# A nanobody against the helical face of an archaeal output domain

A tryptophan, the largest of side chains, sits at one side of a mostly helical site on the Nitrosopumilus output domain-containing protein of Nitrososphaeria. The binder is a nanobody, numbered sequentially rather than by an antibody scheme. Every structure and binding effect here is computed, not measured.

Target: MQNQHATNHDEFVIRVSKLVREHLTRVLGNSTVMVIDSWLRQRGCRGIEDVCIDPEKVKLYLHMIFRDAAILLENEVARALEEEFLSYPEDNDHVKEVMLIVKKLRTHNR

Starting nanobody: EVQLVESGGGVVQPGGSLRLSCAASGSVSSIALMAWYRQAPGKQRELVALITPVGITASADSVKGRFTISRVNAKDTVYLQMNSLRPEDTALYYCYMVLIRRGGFVGYWGQGTLVTVSS

Here is the predicted structure of the unmutated complex.
Amino acid sequence: MQNQHATNHDEFVIRVSKLVREHLTRVLGNSTVMVIDSWLRQRGCRGIEDVCIDPEKVKLYLHMIFRDAAILLENEVARALEEEFLSYPEDNDHVKEVMLIVKKLRTHNR
Amino acid sequence: EVQLVESGGGVVQPGGSLRLSCAASGSVSSIALMAWYRQAPGKQRELVALITPVGITASADSVKGRFTISRVNAKDTVYLQMNSLRPEDTALYYCYMVLIRRGGFVGYWGQGTLVTVSS
Repeated sequence: MQNQHATNHDEFVIRVSKLVREHLTRVLGNSTVMVIDSWLRQRGCRGIEDVCIDPEKVKLYLHMIFRDAAILLENEVARALEEEFLSYPEDNDHVKEVMLIVKKLRTHNR
Repeated sequence: EVQLVESGGGVVQPGGSLRLSCAASGSVSSIALMAWYRQAPGKQRELVALITPVGITASADSVKGRFTISRVNAKDTVYLQMNSLRPEDTALYYCYMVLIRRGGFVGYWGQGTLVTVSS
């Protein structure tokens, strides 16, 4: 029975995406985040939800919009993800996945 | 179409203060982000501080506690209050704004204002 495993992953993606959207909205405002979503969808993304699937792609697009200022936004999101998942068991596969996302968000070009 | 004009730069002794300002002119649409950058001789341009339209701010660790970014009312003007200045703060300071345009975003740079911190 693999439905439970797939359902847990879908819930994970929804949860991370909601958290990222909430934090970006708190920092940038709803109007800006709505335009980011639309801008990403025009480029074949599902909007901010793609952070779980391809965080480097979302990071690339934030840098196209905000240049080096994107680093501060990415760090804020990384902090929020870490804090949300601190209460989960460390051997949880989703915690490991979040920490990989956090690591990728905190990596920046010179 | 949009021009950013910085002012407030100058020569100051260590420990002194300066206040930089940046005003946007022209057809200014909705602003997504306002920021100050700086570039010291021989170094890469670096982000100093940013402010969002909702008033959230962030700054580089090297200036945290000494520099404060702010804006006045809903004006298209941003300020950088620089206190406890050090020689390493010597740089050309640039204003940067990201505007929302139909179909996306456009970034604009000012020409820069020079800050020199020396005895």

The nanobody's CDR3 loop meets that tryptophan, target W39, and CDR1 meets target F66. CDR2 spans target V27 and L72, while the framework lies against target D68 and A69. Each candidate is compared with the reference, the best design so far, which is initially the starting nanobody.

## The hydrophobic face from V27 to W39

The first candidate combines A32P, I56P, V98I and G103E. Binder I56 rests on target V27 and V98 on F66, while A32 grazes target T32 and G103 grazes W39. Introducing these substitutions sharply decreases predicted affinity. No reliable pose emerges; the prolines may distort their loops.

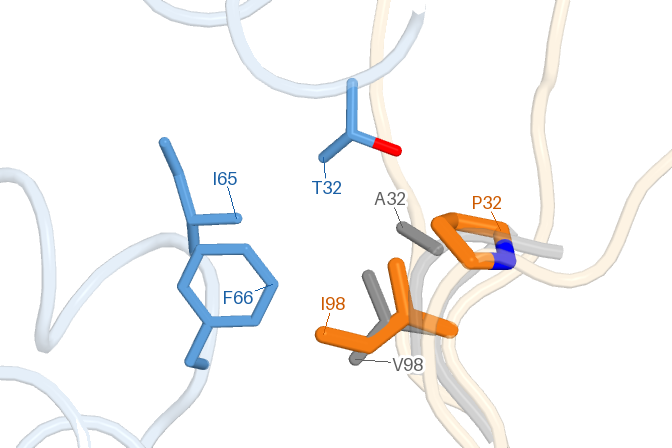
A32P and V98I are overlaid on the earlier pose near target T32, I65 and F66, with old side chains gray, new ones orange and target residues blue. Only one of the repeated predictions is pictured each time, with dashes for its possible hydrogen bonds; the description keeps to bonds found in a majority of the models.

Next come A32E, L50F, I56F and Y96F. Binder L50 lies against target A69 and L72, and Y96 against R67. The predicted verdict is unfavorable. The pose is uncertain, so blame cannot be assigned.

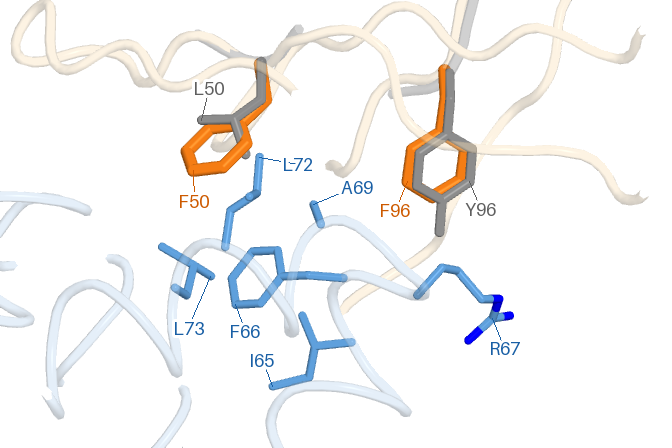
L50F and Y96F appear with target F66, R67, A69 and L72.

I56V, A58E, G103Y and F105I follow. Binder A58 touches target L72, and F105 nestles among T32, V35, I36, W39 and I65. Under these substitutions, the modelled interface becomes much weaker, with no dependable pose. Losing the well-surrounded ring is one plausible cause.

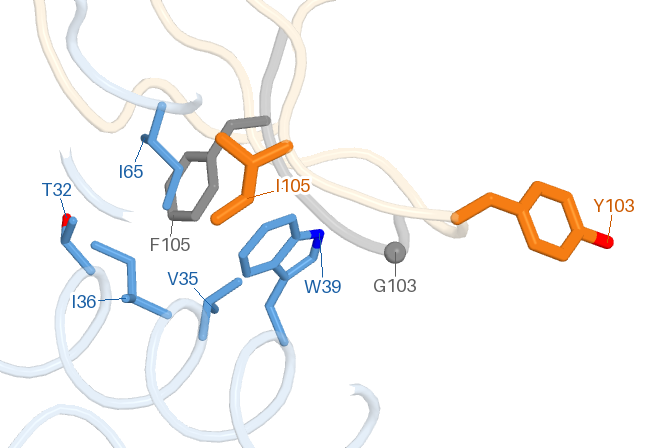
F105I and G103Y appear with target V35, I36, W39 and I65.

A58L and V98L enlarge the binder side chains on target L72 and F66. Together they make for a worse predicted binder. L58 adds target E76 and L98 keeps F66, but binder Y96 leaves R67, a loss that may outweigh the gain.

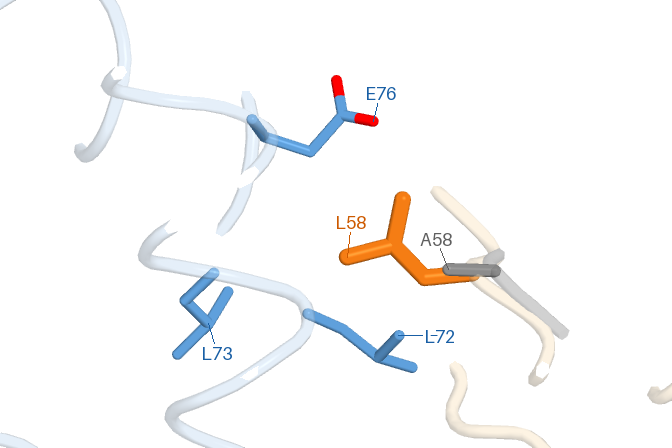
A58L appears with target L72, L73 and E76.

F105Y is paired with T52M, which removes a hydrogen bond from binder T52 to the backbone of target V27. The computed effect is strongly unfavorable, and the pose is unresolved. Methionine cannot replace that bond, and tyrosine's hydroxyl may suit the greasy W39 patch poorly.

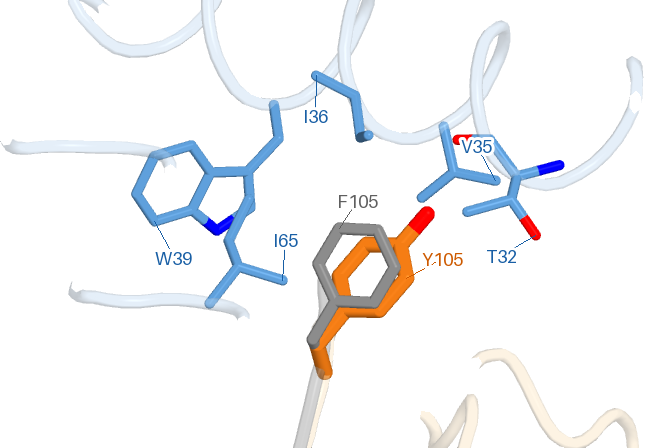
F105Y is overlaid on the earlier pose near target V35, I36, W39 and I65.

A58L, over target L72, returns with Y96L, which removes the ring against target R67. Predicted affinity decreases. L58 again reaches E76, but L96 makes no lasting contact and binder V98 loses F66, suggesting a less settled CDR3.

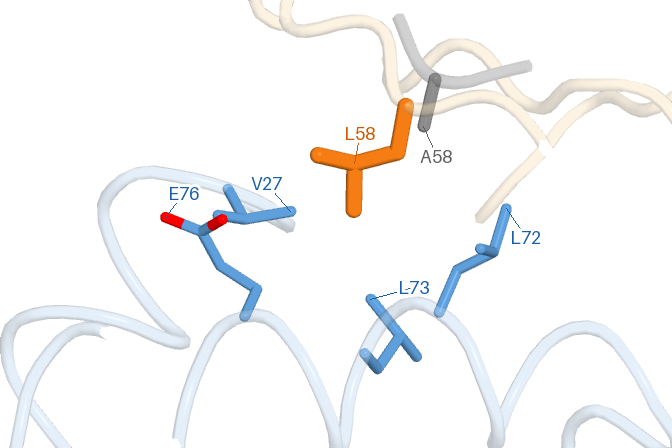
A58L appears with target V27, L72, L73 and E76.

## The region around F66 and R67

A32I and V98R alter binder residues that respectively skim and press against target F66. The predicted verdict is strongly unfavorable. No trustworthy pose forms, but arginine would bring positive charge to a hydrophobic spot near target R67.

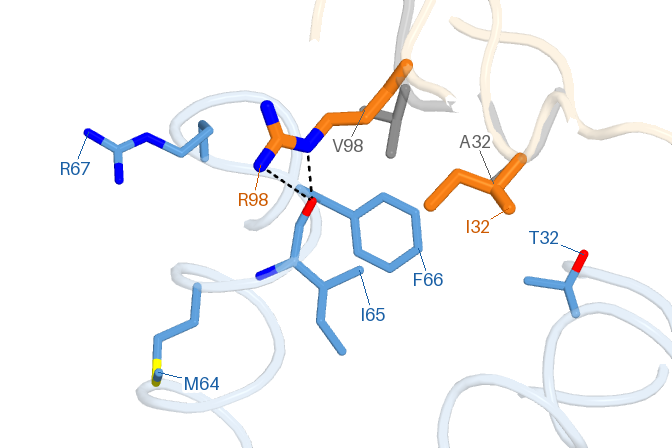
V98R and A32I appear with target T32, I65, F66 and R67.

Another candidate carries I56L, I100V, G103N and G104D. Binder I56 meets target V27, I100 covers T32 and V35, and both glycines brush W39. The modelled interface becomes weaker. D104 hydrogen-bonds to target W39 and binder P53 gains L28, but V100 loses T32 and V98 loses F66, so thinner packing may be responsible.

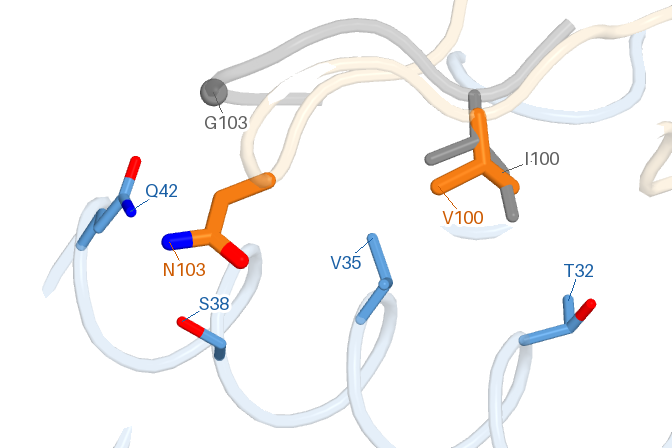
G103N and I100V appear with target T32, V35, S38 and Q42.

R102G and G107D replace binder residues with no consistent target contact. They make for a better predicted binder, which becomes the reference. G102 stays out of contact, while D107 forms a salt bridge with target R67. That pairing is the likeliest reason, though the substitutions are not tested apart.

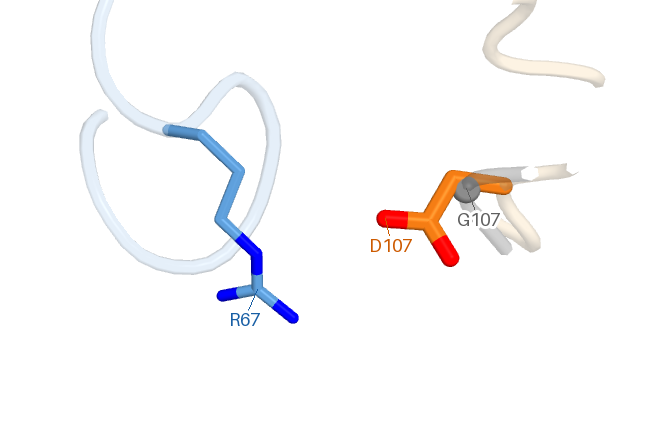
G107D appears with target R67.

I56F and V98L are now combined, at the binder positions on target V27 and F66. The computed effect is favorable, and both join the reference. F56 spans target V27 and E76, while L98 reaches I65 as well as F66, probably filling space better. Each appeared in a losing candidate earlier, so context seems to matter.

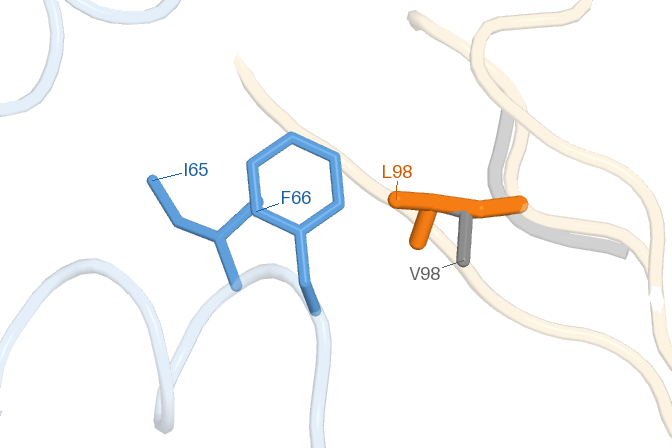
V98L appears with target I65 and F66.

L98F and F105R change the binder leucine on target I65 and F66 and the ring beside W39. Introducing them greatly decreases predicted affinity. F98 keeps the leucine's partners. R105 hydrogen-bonds to the backbone of target I65, but leaves the hydrophobic patch and approaches the like-charged R67, probably a double cost.

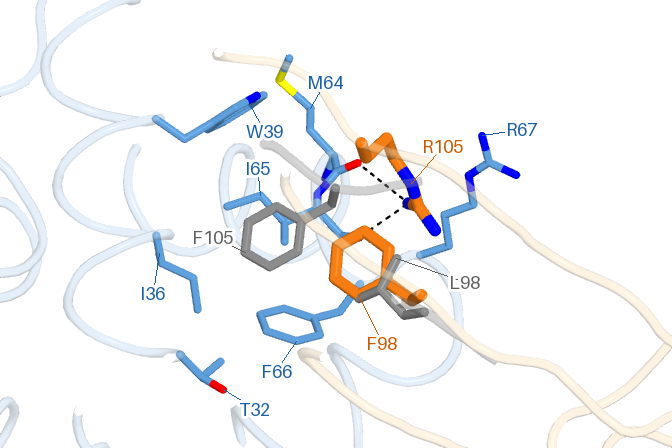
F105R and L98F appear with target W39, I65, F66 and R67.

I100D and F105Y replace two binder residues that share target V35. The predicted verdict is strongly unfavorable, without a credible pose. Both add polarity to a nonpolar surface, which may explain it.

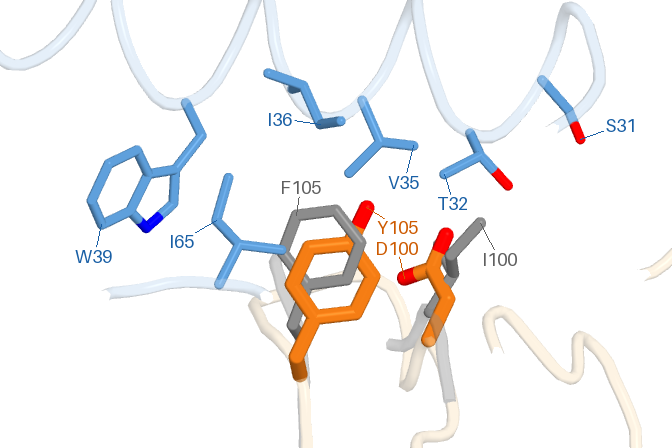
F105Y and I100D appear with target T32, V35, I36 and W39.

## The L72 helix and the interface rim

The next candidate has I31L, A32I, A58L and V106P. Binder I31 and A32 skim target T32, A58 touches L72, and V106 has no regular partner. The modelled interface becomes stronger, and all four enter the reference. I32 rests on target T32 and F66, L58 covers L72, L73 and E76, and binder R45 forms a salt bridge with D68. Some other packing is lost, but these gains seem to compensate; no single substitution can take the credit.

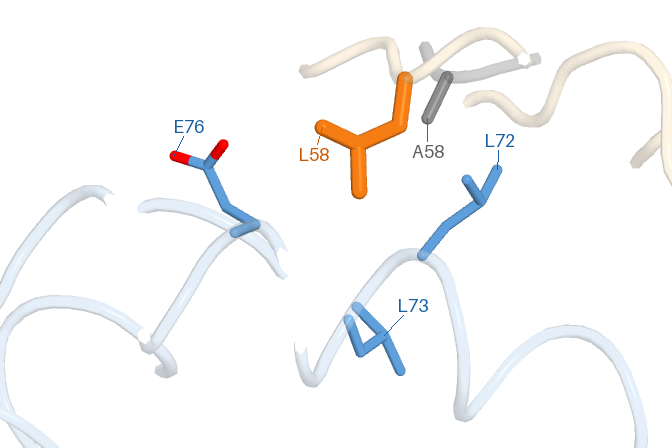
A58L appears with target L72, L73 and E76.

L31F, I32T, L58D and S59A revisit those binder positions by target T32 and L72, the latter lightly touched by S59. They make for a much worse predicted binder, with no reliable pose. Aspartate at 58 would lose leucine's packing and could repel target E76.

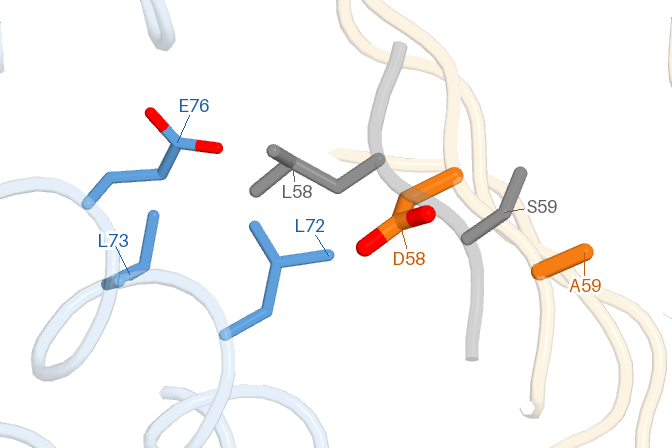
L58D and S59A appear with target L72, L73 and E76.

S30N, P53G, F56T and L98R come next. Binder S30 has no partner, P53 grazes target L28, F56 meets V27 and E76, and L98 meets F66. The computed effect is strongly unfavorable. T56 and R98 hydrogen-bond to the target backbone, but R98 trades F66 for a place near positive R67, and the R45 salt bridge disappears. Repulsion and lost packing plausibly dominate.

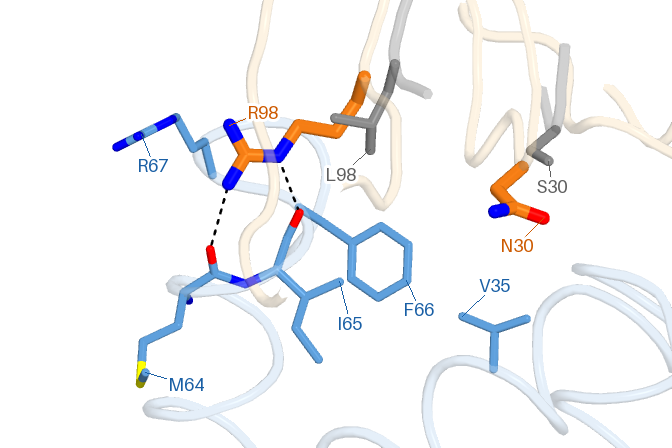
L98R and S30N appear with target M64, I65, F66 and R67.

S30G and T57P affect binder residues that do not engage the target. Predicted affinity is essentially unchanged, and neither new residue makes contact. Binder L31 settles on target S31 and T32, perhaps offsetting the loss of I32's packing and R45's salt bridge.

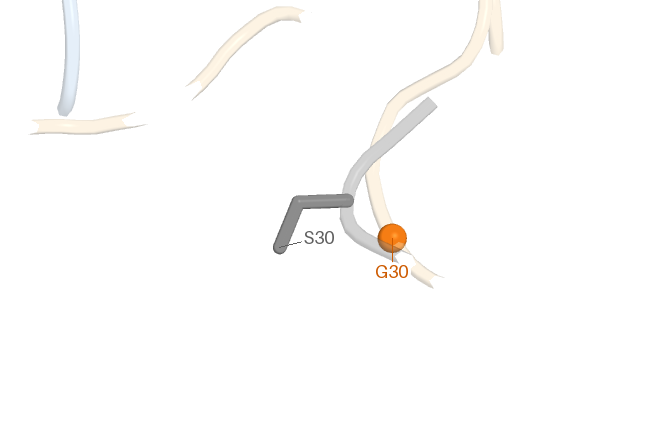
S30G is shown with no target residue near enough to draw.

S30G recurs with Y96K; binder Y96 has by now no stable target contact. The predicted verdict is neutral. K96 only brushes target F66 and A69, and a similar exchange of contacts occurs around binder L31, I32 and R45.

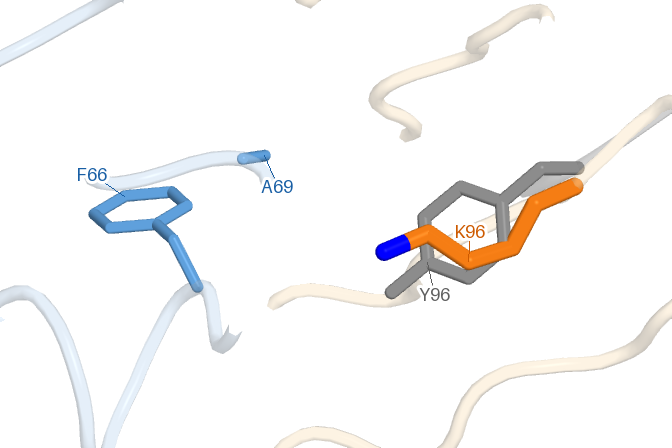
Y96K appears with target F66 and A69.

F56K and L58R replace the binder's hydrophobic cover over target V27, L72, L73 and E76. The modelled interface becomes weaker. K56 lies along target R26 and V27, and R58 forms a salt bridge with E76, while R45 loses its own. The new charge pair apparently cannot repay the lost leucine packing.

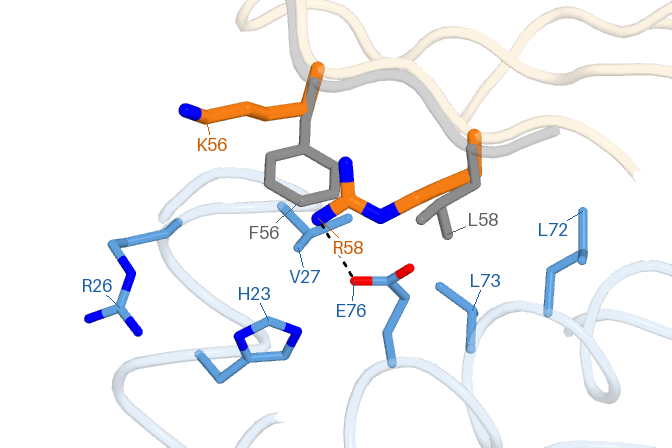
L58R and F56K appear with target R26, V27, L72, L73 and E76.

L33V shortens a binder side chain on target F66, and S59Q lengthens one that grazes L72. They make for a predicted binder of about the same strength. V33 and Q59 touch those partners only lightly, and I32 and R45 lose their contacts. Gains by binder L31 and V54 may compensate.

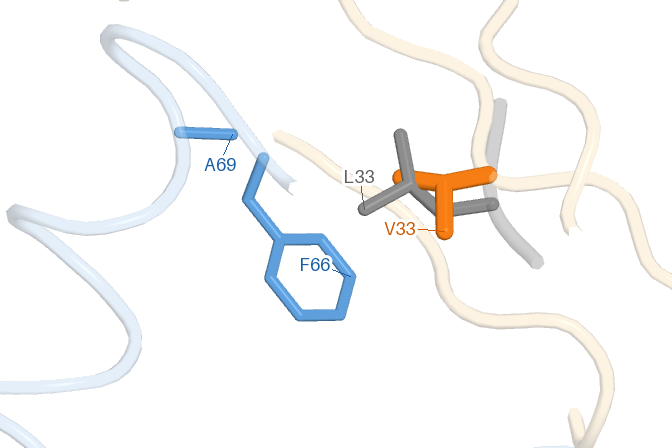
L33V appears with target F66 and A69.

## What the site asks of a binder

The best design carries I31L, A32I, I56F, A58L, V98L, R102G, V106P and G107D. It is predicted to bind far better than the start, with a confidently modelled interface.

Final nanobody: EVQLVESGGGVVQPGGSLRLSCAASGSVSSLILMAWYRQAPGKQRELVALITPVGFTLSADSVKGRFTISRVNAKDTVYLQMNSLRPEDTALYYCYMLLIRGGGFPDYWGQGTLVTVSS

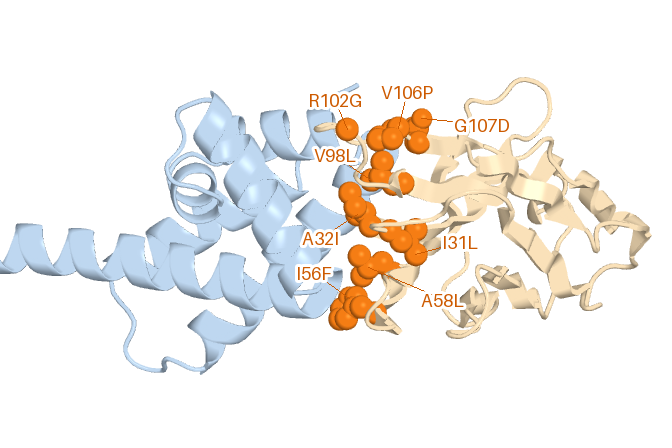
The final complex shows the target in pale blue, the binder in pale orange and the substituted side chains as orange spheres.

The predictions favor hydrophobic coverage across this site. Binder F105 and I100 serve the target patch of V35, W39 and I65, and every candidate replacing F105 fares far worse, though always with other changes. Target F66 suits aliphatic side chains at binder 32, 33 and 98. In CDR2, the favored arrangement keeps T52's hydrogen bond to the target V27 backbone, with phenylalanine at 56 and leucines at 50 and 58 covering V27, L72 and L73.

Charge appears most useful at the edge. Binder D107 pairs with target R67 when introduced, although that bridge is not evident in the final model. Binder R45 pairs with D68, yet candidates lacking that bridge can match the reference. The predictions disfavor arginine at binder 98 or 105, near target R67, and charged residues in place of hydrophobic ones at 56, 58 or 100, even when a new salt bridge forms.